# Substitutions in a minibinder against a DinB-like protein

The starting design is a 63-residue minibinder with four helices, modelled with its fourth helix lying against a DinB-like domain-containing protein from Bacteroidota. The structures and binding effects described here all come from computation, not measurement.

Target sequence: MDHATKAGIVAELISLLTQANAHVTFADACADLTAAQWNQRVPEAPYTIWQLAEHVRIAQWDIVEFSLGADHVSPDWPTGYWPADTATADEATWHQTLTQIQTNQQRFIDLLHAPDTDLLAPIPHGDGQTILREAMLLADHAAYHTGEIILLRRLLDAW

Starting design: MSPEKKERVEEILREFFRQNIGRMVDKKQAIEYLKKYYSGEEAEEIMSSLSNRELFELEEGVI

A model of the two together, with the target as the first chain:
């Protein structure tokens, strides 16, 4: 893949990861909430807003660490991908979740920009996953749960 | 696992996850569901061959 083609693809992937495009960003979906709101259980919903955000953090972290190095061990499925059902977040925990999401997103963007990154080469320690595939998974997974967060906020009269 | 068998196993597990939307499930429950289609020994072997990452992605694809 030549430099110009890779740069074009990377620009689109970064746009997909960071811009509103077809829906609000994850960051905007989480903006201007109180602890009562991010910890509120909505009837029929299996997770709170914070539990969904923390799930996004864990999954993103797992994907990013896998993409960056061979020494990463994924969390034990299923419990390692979620906070406990009864868990809540204080203000520090909430902001740490959001900060970690932004930090790991930037770590992945830096990987996309790295001159030596081959988007289409299988990651050597994986089972055929490419960096391109990981980028799309990051965006796809975050978008799904962004939609759930917005729905919960509307049900709480908080959107 | 052959590509054909893996595709069939994934189809079975997607149905397991669909039946359990909104509930936390675990590997023991997934193995019990696989036993509807495979021997107990083969169901255990299938589950051990799937990484935590693969299980995460399969479950997320139906929720």
């Amino acid at each position: 893949m030549d430099h110009a083609t890779k740069a074009g693809i990377v620009a689109e992937l970064i746009s997909l990861l960071t811009q509103a495009n077809a829906h609000v960003t994850f960051a905007d979906a989480c903006a201007d909430l109180t602890a009562a709101q991010w910890n509120q259980r909505v009837p029929e919903a299996p997770y709170t807003i914070w539990q969904l955000a923390e799930h996004v953090r864990i999954a993103q972290w797992d994907i990013v660490e896998f993409s960056l190095g061979a020494d990463h061990v994924s969390p034990d499925w299923p419990t390692g991908y979620w906070p406990a059902d009864t868990a809540t977040a204080d203000e520090a925990t909430w902001h740490q979740t959001l900060t970690q999401i932004q930090t790991n997103q930037q770590r992945f963007i830096d990987l996309l920009h790295a001159p030596d990154t081959d988007l289409l080469a299988p990651i050597p320690h994986g089972d055929g996953q490419t960096i391109l595939r990981e980028a799309m998974l990051l965006a796809d997974h975050a978008a799904y749960h962004t939609g759930e967060i917005i729905l919960l906020r509307r049900l709480l009269d908080a959107w | 696992m052959s590509p054909e068998k893996k595709e069939r196993v994934e189809e079975i597990l997607r149905e397991f996850f669909r039946q359990n939307i909104g509930r936390m499930v675990d590997k023991k429950q997934a193995i019990e569901y696989l036993k509807k289609y495979y021997s107990g020994e083969e169901a255990e072997e299938i589950m051990s061959s799937l990484s935590n990452r693969e299980l995460f992605e399969l479950e997320e694809g139906v929720i």

Target W77, in a loop, is surrounded by binder F17, V25, K27, N52, L55 and E59, and binder K27 also forms a salt bridge with target D76. Against the target's helices, binder F56 meets target A59, Y81 and H141, while binder R53 and E57 pair with target E134 and R133, respectively. Binder E54 lies near target D127, binder E60 hydrogen-bonds to target histidines, and the binder's last residue, I63, rests on target Y144.

Each trial modifies the current lead, meaning the best design so far.

## Trial 1: K27V+E60Q+V62I

K27V+E60Q+V62I leaves the modelled interaction about as strong as before. In binder helix 2, V27 keeps contact with target W77 but cannot form lysine's salt bridge to target D76. Binder Q60 exchanges hydrogen bonds to target H55, H141 and H145 for contact with target L137, and I62 in the binder's tail reaches target Y144. Binder R53 also gains a salt bridge to target D62 and contact with target F66. Gains and losses may cancel, and the starting design remains the current lead.

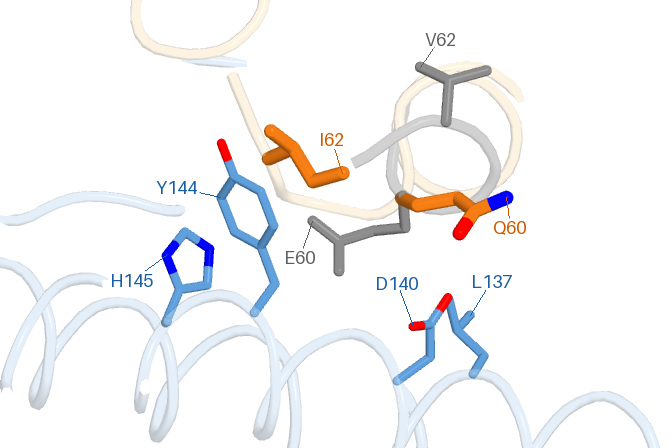
E60Q and V62I near target L137, D140, Y144 and H145, with the old binder overlaid on the new pose, old side chains in gray, new ones in orange and target residues in blue. These views use one predicted model apiece and draw its polar contacts as dashes; the discussion ignores those that don't recur across predictions.

## Trial 2: I63N

With I63N, the design is about as likely to bind, by the model. The binder's terminal residue still lies against target Y144, although its backbone hydrogen bond to that tyrosine disappears. Neither the bond nor a hydrophobic terminus seems essential. The current lead is unchanged.

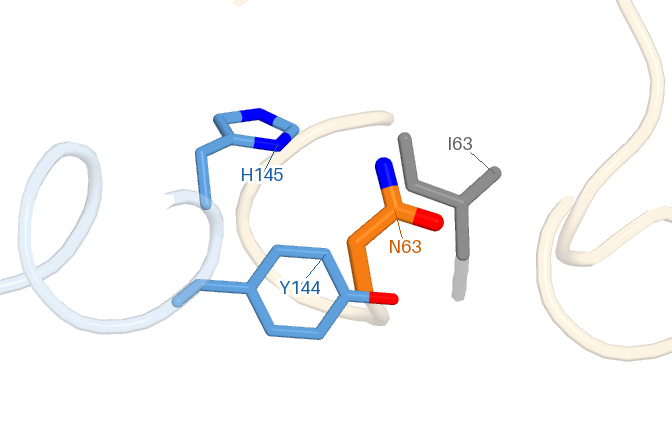
Binder I63N beside target Y144 and H145.

## Trial 3: E44K

E44K makes no appreciable difference in silico and is not kept. This position in binder helix 3 has no steady target contact with either side chain, which probably explains why even a charge reversal is tolerated.

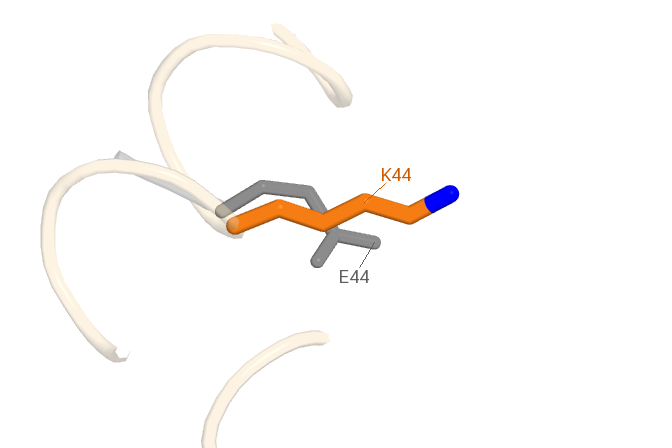
E44K, with no target residue near enough to be drawn.

## Trial 4: E54L

E54L gives a far better predicted binder, which becomes the current lead. The glutamate in binder helix 4 places a negative charge near target D127, whereas leucine lies against that aspartate without repulsion. Binder K6, in helix 1, now forms a salt bridge with target D127, and binder R53 gains contacts with target D62 and F66.

Relief of the charge conflict plausibly contributes. The same new contacts of binder R53 appear in trial 1 without a net benefit, so they are a less persuasive explanation.

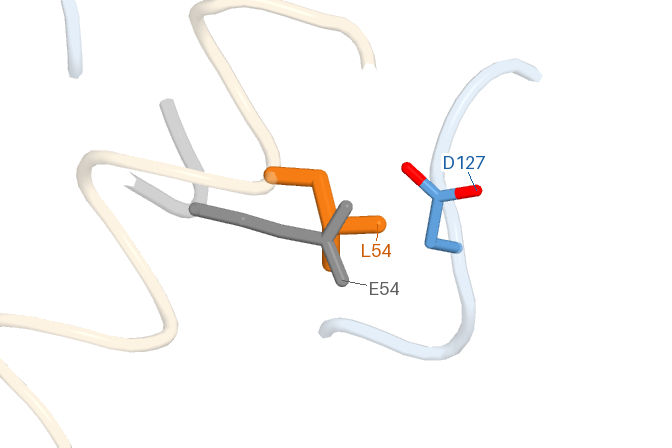
E54L next to target D127.

## Trial 5: K36R

The K36R variant performs on a par with the current lead in silico and is set aside. The substitution preserves a positive charge in binder helix 2, and neither side chain consistently reaches the target.

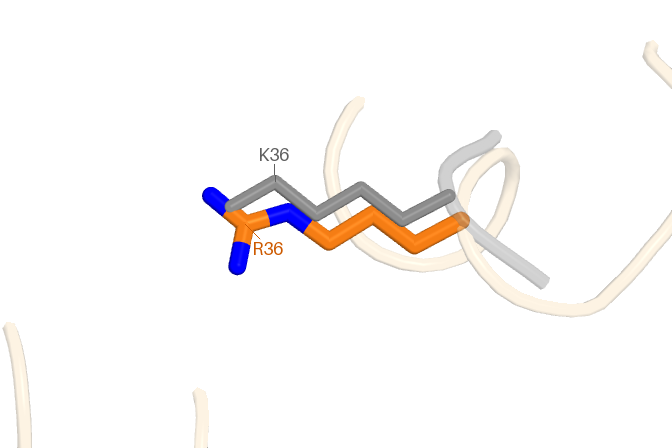
K36R, at a site with no target residue within drawing range.

## Trial 6: K27T+L54A+G61A

K27T+L54A+G61A is far less likely to bind, by the model, and is discarded. The binder cannot be placed reliably, so its new contacts are unknown. Threonine cannot reproduce the salt bridge from binder K27 to target D76, and alanine offers target D127 less surface than leucine does. Binder G61 has no steady contact, but replacing it could restrict the tail. Any of these might contribute.

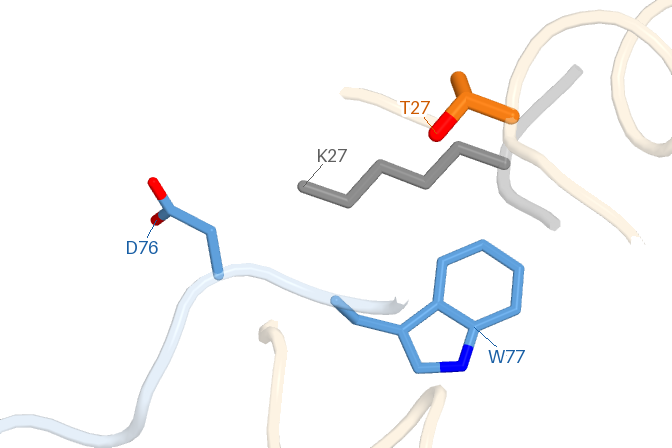
K27T with target D76 and W77.

## Trial 7: M24F+L54H+E59F

The modelled interaction gets weaker with M24F+L54H+E59F, and none is kept. In a binder loop, F24 trades methionine's marginal contact with target Y47 for an equally faint one with target P46. Binder H54 only grazes target D127 and Q129. In helix 4, binder F59 stays against target W77 but lacks glutamate's hydrogen bond. The losses at positions 54 and 59 are both plausible causes, and this trial cannot separate them.

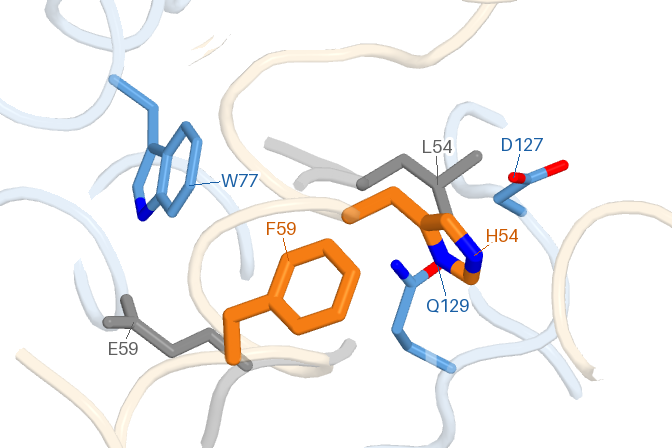
E59F and L54H with target W77, D127 and Q129.

## Trial 8: M24R+K27R+L54R

M24R+K27R+L54R underperforms the current lead in silico and is dropped. Binder R24 gains a salt bridge to target D85, while binder R27 loses the bridge to target D76 and hydrogen-bonds to the backbone of target W77. Binder R54 sits near the like charge of target R133. This patch of the target carries both charges, so arginine may simply exchange one repulsion for another, though its effect is not isolated here.

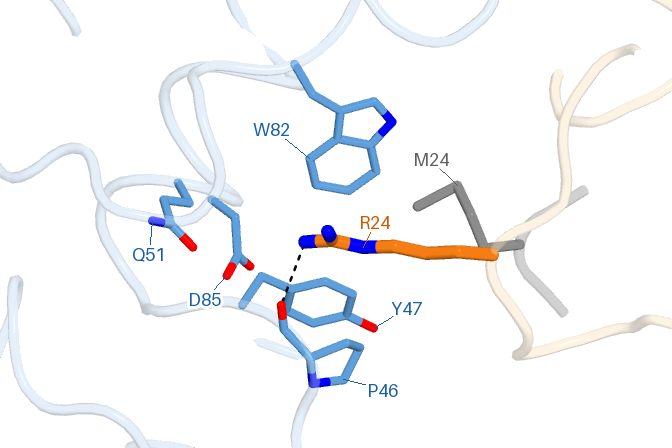
M24R among target P46, Y47, Q51, W82 and D85.

## Trial 9: L54N

L54N alone yields a poorer predicted binder, so leucine stays. Asparagine is similar in size but polar, and makes only glancing contact with target D127 and Q129. Being uncharged is apparently not enough at this position: leucine's closer packing seems to matter too.

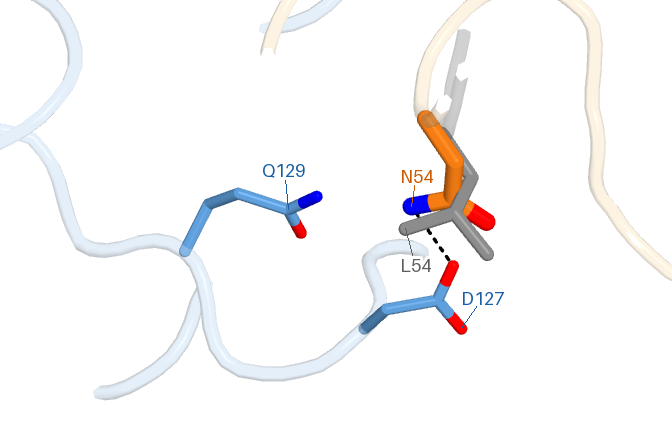
L54N near target D127 and Q129.

## Trial 10: L54R

By the model, L54R makes the design less likely to bind, and it is not adopted. Arginine might be expected to pair with target D127, but it merely brushes that residue and forms no salt bridge. Binder E10 also ends up near the same aspartate, adding a possible repulsion. Opposite charges need suitable geometry to pair.

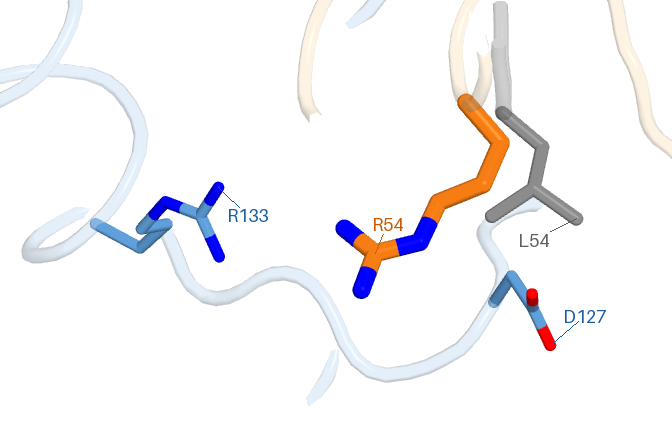
L54R with target D127 and R133.

## Trial 11: N52Y

N52Y weakens the modelled interaction and is not carried forward. In binder helix 4, both residues lie along target P75, D76 and W77. Asparagine hydrogen-bonds to the backbone of target W77, whereas tyrosine bonds to target D76. The short amide probably suits this loop better, since a bond to the backbone can fix its position precisely.

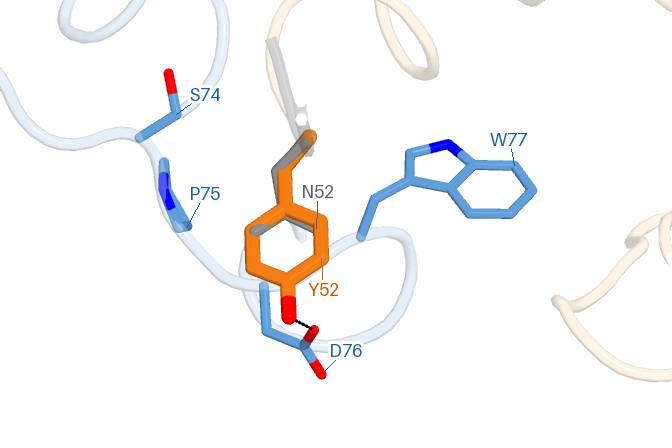
N52Y against target S74, P75, D76 and W77.

## Trial 12: K6R+D26T+F56D

K6R+D26T+F56D produces a far poorer predicted binder and is rejected. No dependable binding arrangement emerges. In the current lead, binder K6 pairs with target D127, binder loop residue D26 touches target P78, and binder F56 nestles among target A59, I63, Y81 and H141. Putting a carboxylate into that largely hydrophobic site is the likeliest cause on chemical grounds, but the other substitutions cannot be excluded.

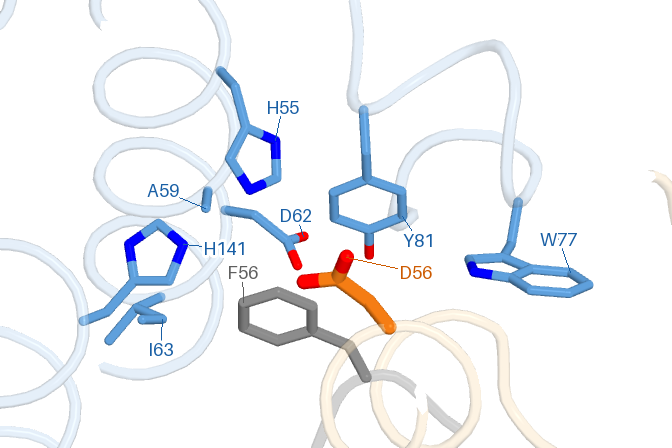
F56D with surrounding target residues, including A59, I63, Y81 and H141.

## Trial 13: E60N

E60N outperforms the current lead in silico and is carried forward with E54L. Before the substitution, this glutamate at the end of binder helix 4 rests against target L137 and H141. Asparagine only skims those residues and target D140, so the contacts do not readily explain the gain. Removing negative charge near target D140 may help, although glutamine, in the combination of trial 1, brings no net benefit.

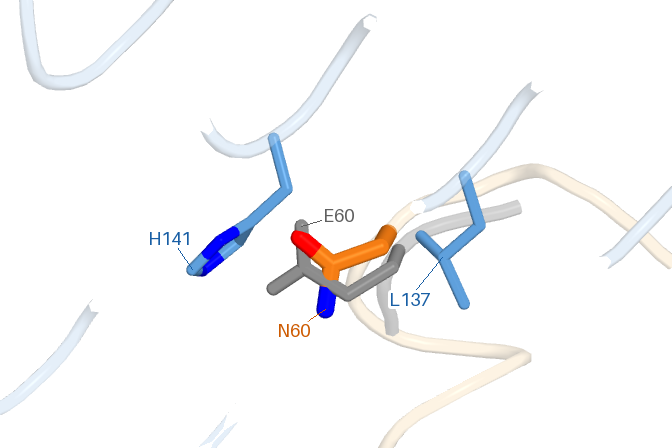
E60N beside target L137 and H141.

## Trial 14: L54Y

With L54Y, the modelled interaction gets much weaker, and the current lead stands. Despite its size, tyrosine makes less contact with target D127 than leucine does. A new hydrogen bond from binder E57 to target Q129 does not compensate. The rigid ring may fit poorly where a compact, branched side chain sits well.

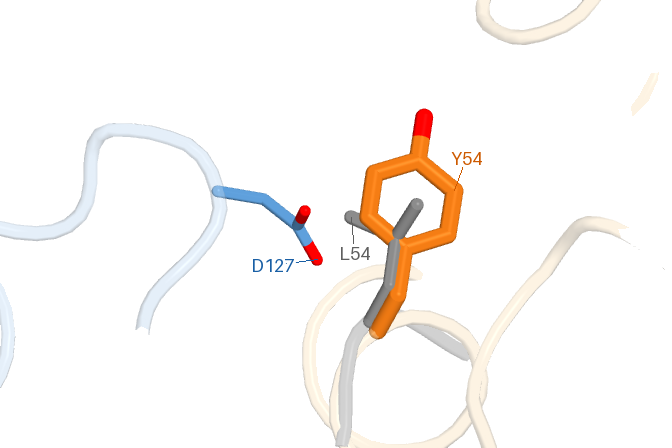
L54Y near target D127.

## Trial 15: F16L+L54Y+N60E

F16L+L54Y+N60E underperforms in silico by a wide margin and is not kept. Position 16, in binder helix 1, has no steady target contact before or after. Binder Y54 loses contact with target D127, and binder K6 loses its salt bridge there. The restored binder E60 hydrogen-bonds to target H55, H141 and H145 without rescuing the design. L54Y alone causes a large drop in trial 14, so it could account for much of this one.

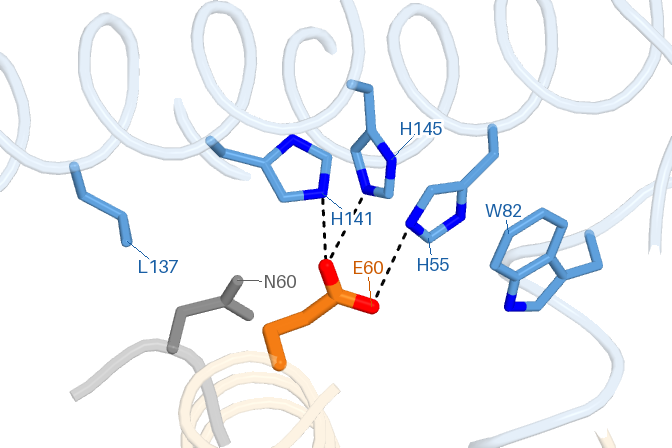
N60E with target H55, W82, L137, H141 and H145.

## Trial 16: L54R

L54R, now made in a design carrying E60N, is far less likely to bind, by the model, and leucine is retained. Arginine again has only slight contact with target D127. Binder E57 gains a hydrogen bond to target Q129, while binder R53 loses contact with target F66. The result agrees in direction with trial 10, suggesting that leucine's fit matters in both backgrounds.

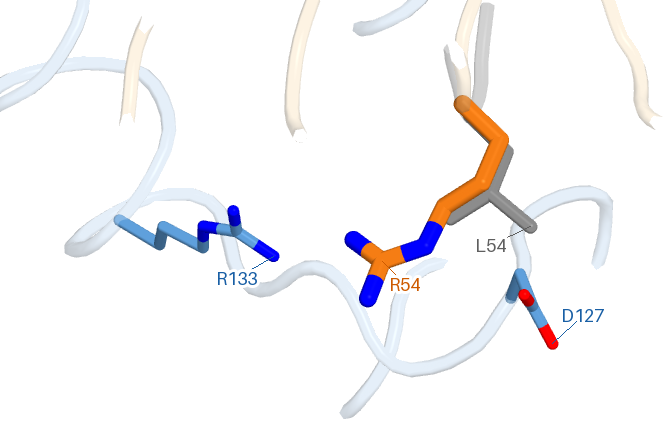
L54R beside target D127 and R133.

## Trial 17: S48A+R53Y+I63N

S48A+R53Y+I63N makes a better predicted binder, and all three enter the current lead. Binder R53 forms salt bridges with target D62 and E134 and touches target I63 and F66. Tyrosine gives up the bridges but spreads across target D62, I63, F66 and S74 and hydrogen-bonds to target E134. Binder F56 loses its contact with target H141.

Binder positions 48, in helix 3, and 63 have no steady target contact before or after, and I63N alone is neutral in trial 2. A ring with a polar tip plausibly suits this mixed surface, but no variant isolates R53Y.

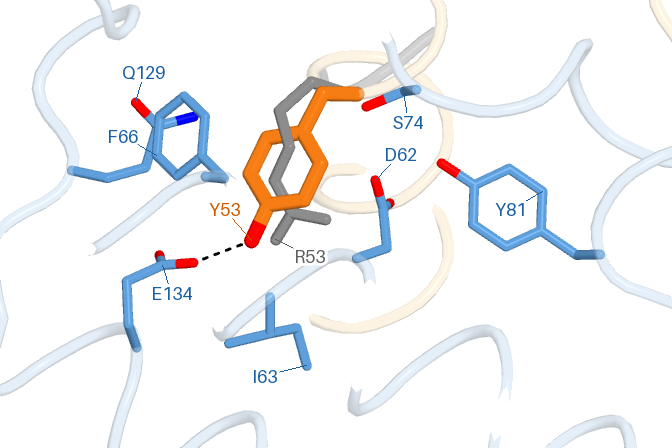
R53Y among target residues including D62, I63, F66, S74 and E134.

## The final design

The best design overall carries S48A+R53Y+E54L+E60N+I63N. It is a far better predicted binder than the starting design, and its interface is modelled with confidence.

Final sequence: MSPEKKERVEEILREFFRQNIGRMVDKKQAIEYLKKYYSGEEAEEIMASLSNYLLFELENGVN

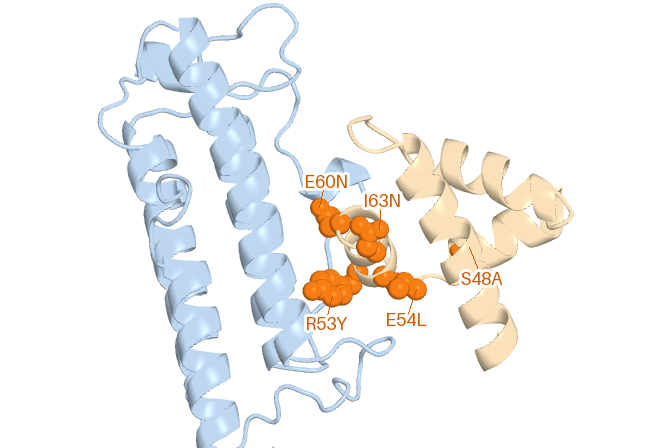
The whole final complex, with the target in pale blue, the binder in pale orange and the side chains that differ from the start as orange spheres.

## What this target wants from a binder

The predictions favor a binder that encloses target W77 and lays a helix across the neighboring surface. Binder F17, V25 and L55 give the tryptophan a hydrophobic setting, while binder K27, N52 and E59 add polar bonds to its loop. Of these, only position 52 is tested alone, and asparagine is preferred to tyrosine.

The clearest preference is for a medium-sized aliphatic side chain, leucine, at binder position 54, against target D127, with binder K6 supplying the complementary charge. Glutamate, asparagine, arginine and tyrosine all fare worse there. The predictions also favor asparagine over glutamate at binder position 60. Aromatic residues appear to suit binder positions 53 and 56, though that evidence comes from combined substitutions. Binder positions 36, 44 and 63 tolerate the changes tried.

By these predictions, a designer should avoid charged, polar or bulky aromatic residues at binder position 54, the loss of the hydrogen bond from binder N52 to the target backbone, and probably any charge in the hydrophobic site that holds binder F56.